Researcher: The target is a cyclase from Flavobacteriaceae: MAVVIVKHKVENYKKWEGFYNDDVQRRQNAGLKEIVHGRNVDSPNEVYLIFETDDAMKAREFLRDPELKEVMDEAGVLDKPEMIILEK

The starting nanobody is: QVQLVQSGGGLVQAGGSLRLSCAASVRLDSIDFMGWYRQAPGKQRELVADISSDGNALYADSGKGRFTISRDNAKNTVYLQMNRLKPEDTAVYYCHALRWGKPLDEAWGQGTQVTVSS

Modeller: Every structure and every effect on binding here is a computed prediction, not a measurement.

Researcher: The first trial is L98Y+E106F, in the binder's CDR3 loop. L98 rests against target R64, and E106 grazes target P66. Is predicted binding diminished?

Modeller: Yes, diminished. Y98 keeps R64 and hydrogen-bonds to the target's L63 backbone, but F106 finds no steady partner. Binder F33 loses target L63 and M83, which may outweigh the new bond.

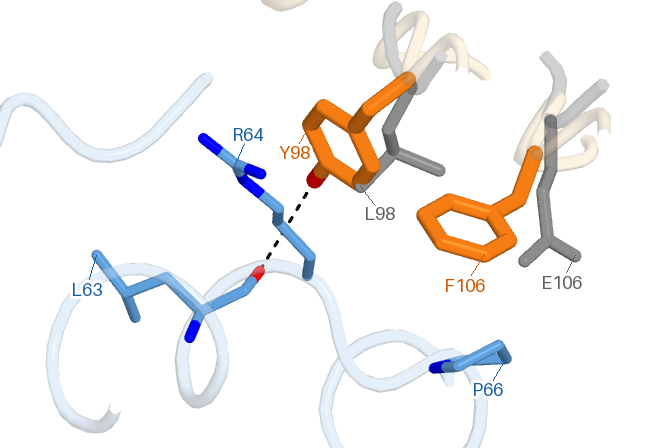
L98Y+E106F near target L63, R64 and P66, with old side chains gray, new ones orange and target residues blue. Throughout, dashed lines are the polar contacts of just the one model drawn; a bond that most other predictions lack is treated as absent in the text.

Researcher: S53R+E106F pairs the same phenylalanine with a mutation of CDR2's S53, which has no steady contact. Is the binder likely to be stickier?

Modeller: No, it is predicted to be less sticky. F106 meets target P66, but R53 puts a positive charge near target K80. Either mutation could be responsible.

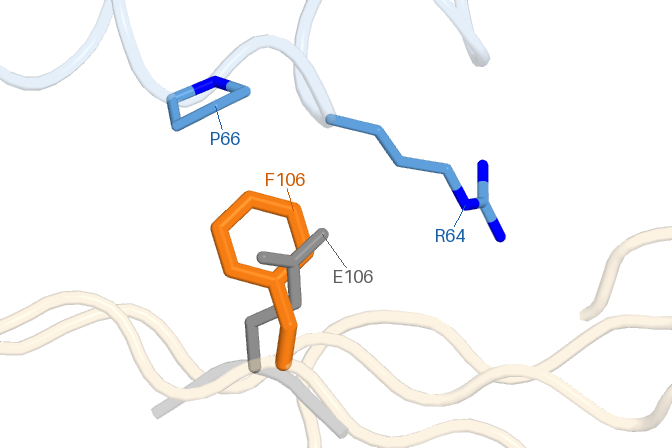
E106F beside target R64 and P66.

Researcher: In CDR2, L58 touches target A56, M57 and R60, while Y59 brushes M57. Should L58Y+Y59F bind worse than the running best?

Modeller: Yes, it is expected to bind worse. F59 still brushes M57, but Y58 keeps only R60, and binder F33 loses target R60, L63 and M83. The larger ring at 58 may fit poorly.

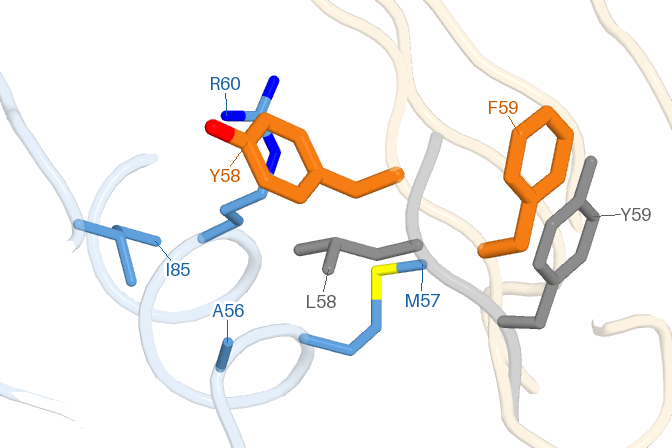
L58Y+Y59F beside target A56, M57 and R60.

Researcher: Y59M+W100I changes that peripheral Y59 and CDR3's W100, which spans target K69, M72, K80, P81 and M83. What happens to affinity?

Modeller: Predicted affinity drops sharply, and no reliable binding arrangement emerges. Isoleucine probably cannot cover tryptophan's broad patch, though Y59M may contribute.

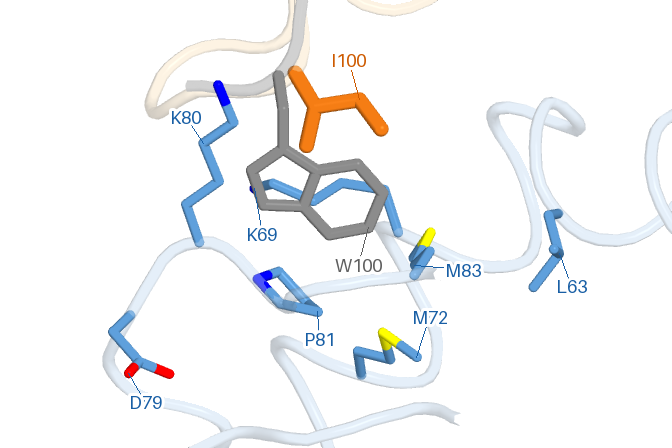
W100I laid onto the earlier design's pose, near target K69, M72, K80, P81 and M83.

Researcher: Is binding diminished by E106F alone, replacing the glutamate that grazes target P66?

Modeller: Yes, modelled binding is diminished. The binder's placement is uncertain, so contacts cannot explain why, but this mutation may have contributed to both earlier losses involving it.

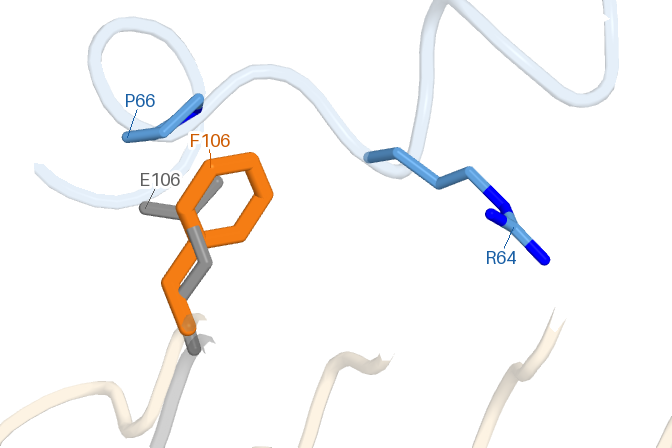
E106F near target R64 and P66.

Researcher: CDR1's F33 lies against target R60, L63, R64 and M83, and CDR3's L104 against target P66 and K69. Is F33Y+L104R likely to be stickier?

Modeller: No, less sticky in the prediction. R104 keeps K69 and forms a salt bridge with target D73 but loses P66, while Y33 keeps only the arginines. The bridge may not repay the lost nonpolar contact.

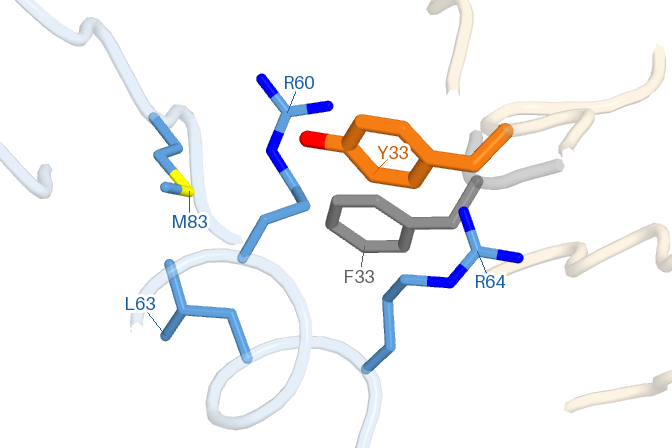
F33Y among target R60, L63, R64 and M83.

Researcher: S52D+L58D adds acids to CDR2, where S52 skims target R60 and L58 covers target A56, M57 and R60. Should it bind worse than the running best?

Modeller: Yes, it is computed to bind worse, with no dependable pose. Although R60 is positive, aspartate probably suits the neighboring alanine and methionine poorly.

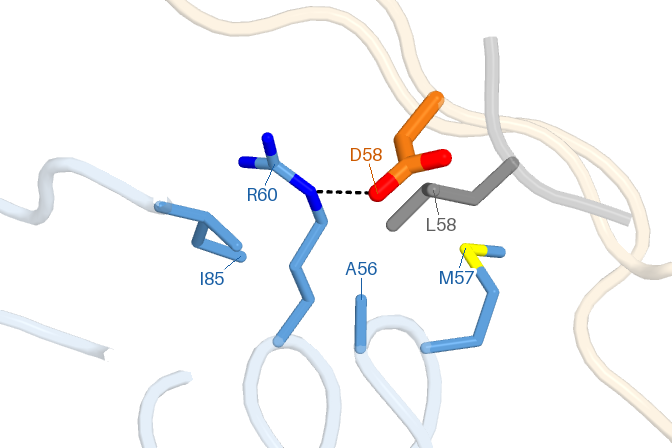
L58D beside target A56, M57 and R60.

Researcher: F33E+L58E replaces two hydrophobic binder residues that both touch target R60. What does that do to affinity?

Modeller: It greatly reduces predicted affinity and leaves the pose unresolved. Arginine offers a hydrocarbon stem and a flat face as well as charge, so this patch may need nonpolar cover more than extra acids.

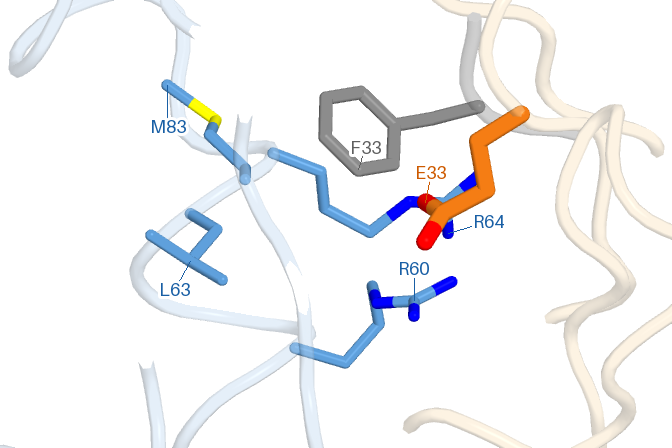
F33E laid onto the earlier design's pose, near target R60, L63, R64 and M83.

Researcher: In CDR3, H96 hydrogen-bonds to target R64 and L98 leans on it. Is binding diminished in H96D+L98Y?

Modeller: No, predicted binding is greatly enhanced, and this becomes the running best. D96 forms a salt bridge with R64 while Y98 lies against it, plausibly satisfying both its charge and its shape. Binder A60, W100 and K102 gain contacts with target M57, D79 and D73, respectively, although binder F33 loses target L63 and M83.

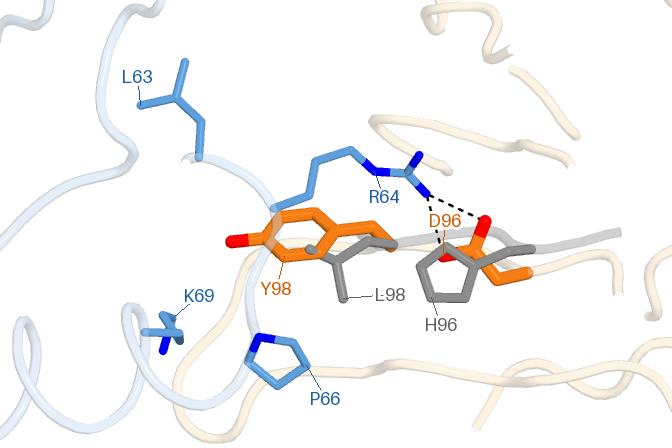
H96D+L98Y near target L63, R64, P66 and K69.

Researcher: Binder F33 now touches target R60 and R64, and CDR2's D50 forms salt bridges with both. Is F33R+D50L likely to make the binder stickier?

Modeller: No, it is predicted to be far less sticky, with no trustworthy placement. Removing an acid and adding a positive charge beside two arginines probably turns attraction into repulsion.

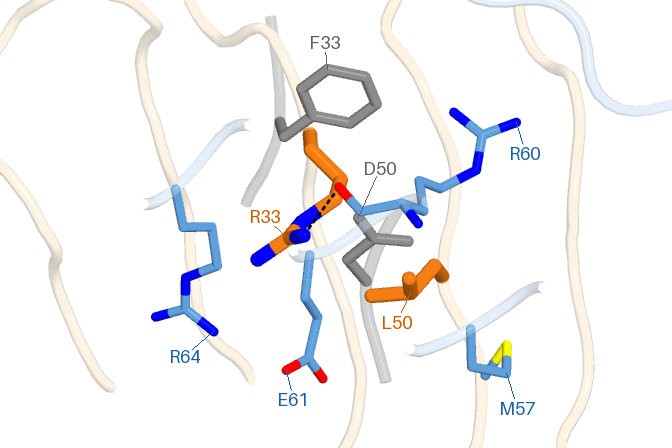
F33R+D50L near target M57, R60, E61 and R64.

Researcher: Binder Y59 still brushes target M57, and W100 covers target K69, D79, K80 and P81. Should Y59M+W100N bind worse than the running best?

Modeller: Yes, far worse by prediction, without a settled pose. Small, polar asparagine probably cannot replace the large ring, though both tryptophan replacements so far come with Y59M.

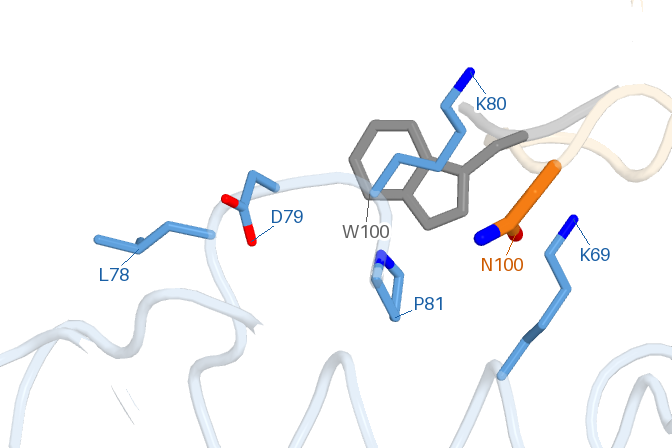
W100N beside target K69, D79, K80 and P81.

Researcher: In CDR3, K102 touches target D73 and hydrogen-bonds to the target's V77 backbone, while L104 meets target P66 and K69. What does K102Y+L104Y do to affinity?

Modeller: Computed affinity falls steeply. Y102 has no stable contact, Y104 keeps only P66, and binder G101 loses its backbone hydrogen bond to K69. Two bulky rings may unseat this stretch of the loop.

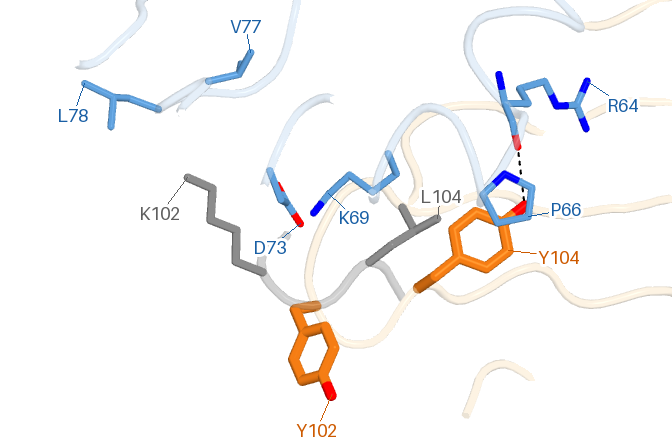
K102Y+L104Y near target P66, K69, D73 and V77.

Researcher: L58G+Y98F removes the side chain covering target A56, M57 and R60, and the hydroxyl from the ring against target R64. Is binding diminished?

Modeller: Yes, greatly diminished in the prediction. F98 still meets R64, but G58 only skims M57 and R60, and binder F33 and A60 lose contacts there too. The missing leucine seems the likelier cause.

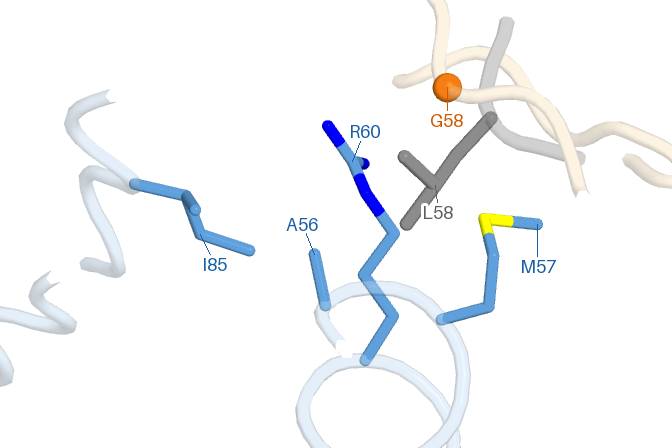
L58G beside target A56, M57 and R60.

Researcher: Binder D96 forms its salt bridge with target R64, and E106 now rests on target P66. Is D96S+E106D likely to be stickier?

Modeller: No, it is expected to be much less sticky. Neither new residue holds a steady contact, and binder G101 and K102 lose their hydrogen bonds to the target. Losing the charge pair may loosen CDR3 more widely.

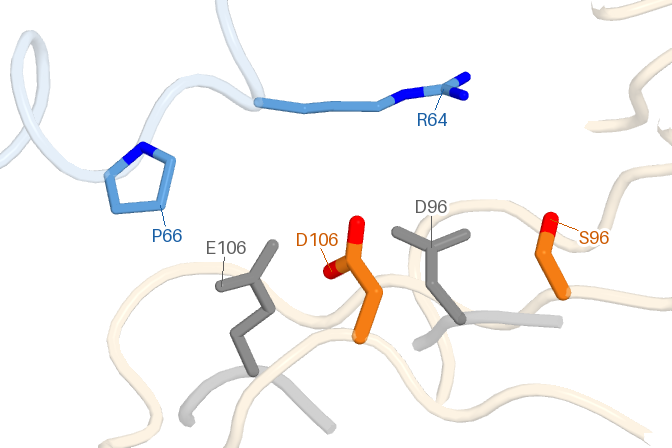
D96S+E106D near target R64 and P66.

Researcher: Neither S52 nor S53 in CDR2 steadily contacts the target now. Should S52T+S53R bind worse than the running best?

Modeller: No, it is predicted to bind better, and both mutations carry forward. T52 lightly touches target R60, while R53 sits near the like charge of target K80. These contacts do not explain the gain.

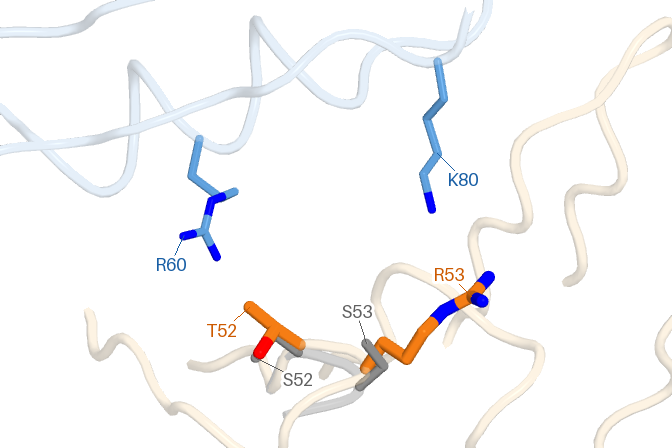
S52T+S53R near target R60 and K80.

Researcher: F33W+W100Y enlarges the binder's ring against target R60 and R64 and shrinks the one against target K69, D79, K80 and P81. What happens to affinity?

Modeller: Modelled affinity is greatly reduced, and the binder cannot be placed reliably. Being aromatic is apparently not enough at one or both positions, where size and shape may matter too.

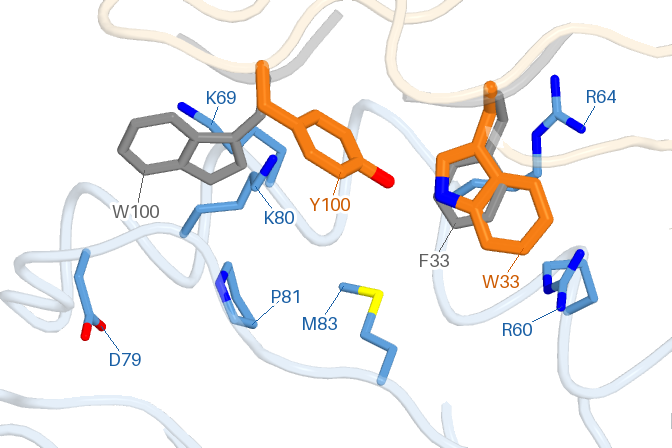
F33W+W100Y laid onto the earlier design's pose, near target R60, R64, K69, K80 and P81.

Researcher: Binder L58 now touches target M57 and R60, and Y98 lies along target R64. Is binding diminished in L58E+Y98R?

Modeller: Yes, predicted binding is severely diminished, with no clear pose. Glutamate may spoil the nonpolar contact with M57, and arginine may repel R64.

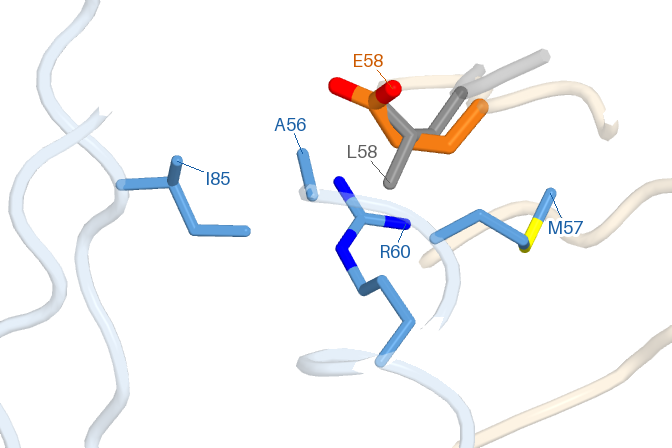
L58E beside target A56, M57 and R60.

Researcher: D96H restores the binder's original histidine in place of the aspartate paired with target R64. Is that likely to be stickier?

Modeller: No, it is computed to be less sticky. H96 only grazes R64, and binder E106 loses its hold on target P66. This single mutation shows that aspartate itself helps here, probably through its salt bridge.

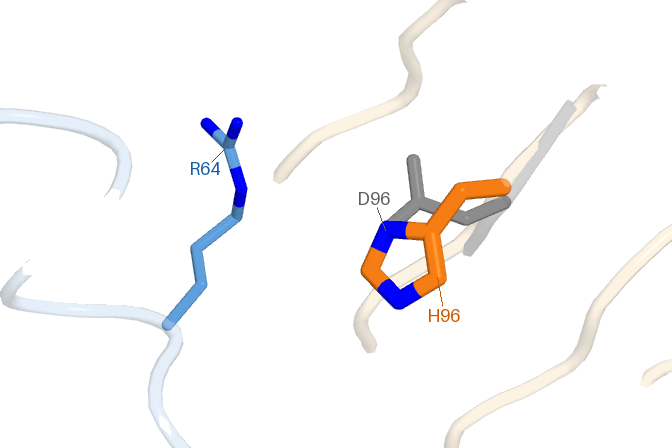
D96H beside target R64.

Researcher: Binder E106 rests on target P66 in the running best. Should E106F bind worse in this setting?

Modeller: No, it is expected to bind better, and it is kept. F106 lies against P66, and aromatic rings often suit proline. Since the same mutation hurts the starting design, the benefit seems to depend on the intervening mutations, perhaps through how they seat CDR3.

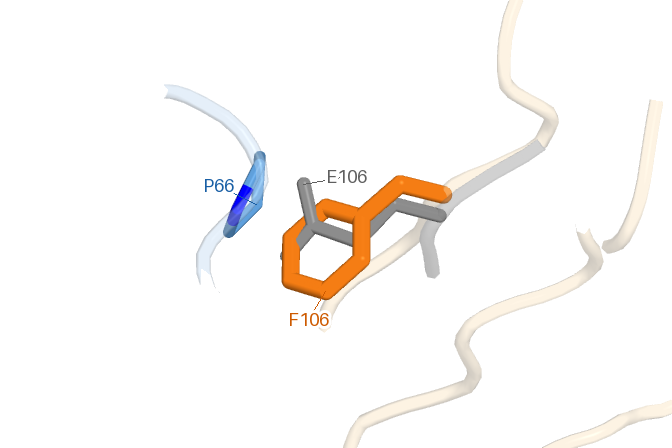
E106F beside target P66.

Researcher: Which design is best overall?

Modeller: The one carrying S52T+S53R+H96D+L98Y+E106F, which has a confidently modelled interface and is predicted to bind far better than the start: QVQLVQSGGGLVQAGGSLRLSCAASVRLDSIDFMGWYRQAPGKQRELVADITRDGNALYADSGKGRFTISRDNAKNTVYLQMNRLKPEDTAVYYCDAYRWGKPLDFAWGQGTQVTVSS

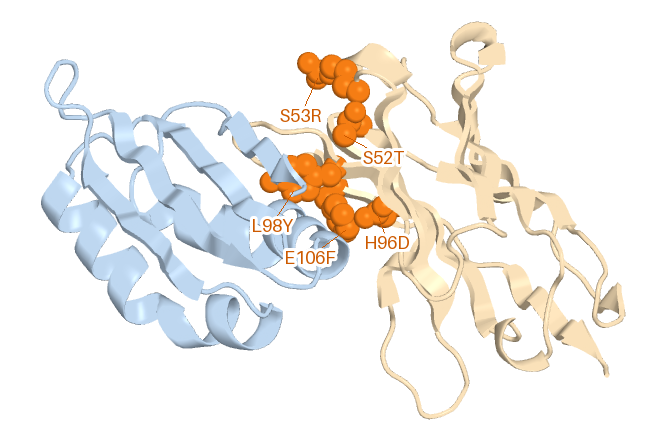
The final complex, with the target pale blue, the binder pale orange and side chains that differ from the start as orange spheres.

Researcher: What does this target want from a binder?

Modeller: The predictions favor surrounding target R60 and R64 with well-placed acids, binder D50 and D96, and with rings, binder F33 and Y98. They favor leucine at binder 58 against target M57, and tryptophan at 100 across target K69 and the D79 to P81 loop. Binder G101 and K102 add hydrogen bonds, while L104 and, once the other mutations are present, F106 cover target P66. Binder T52 and R53 help as a pair, for unclear reasons.

They disfavor variants with acids at binder 33 or 58, positive charges beside target R64, a smaller residue at 100, or tyrosines at 102 and 104. Only positions 96 and 106 are tested alone, so the other preferences are inferences from paired mutations and modelled contacts.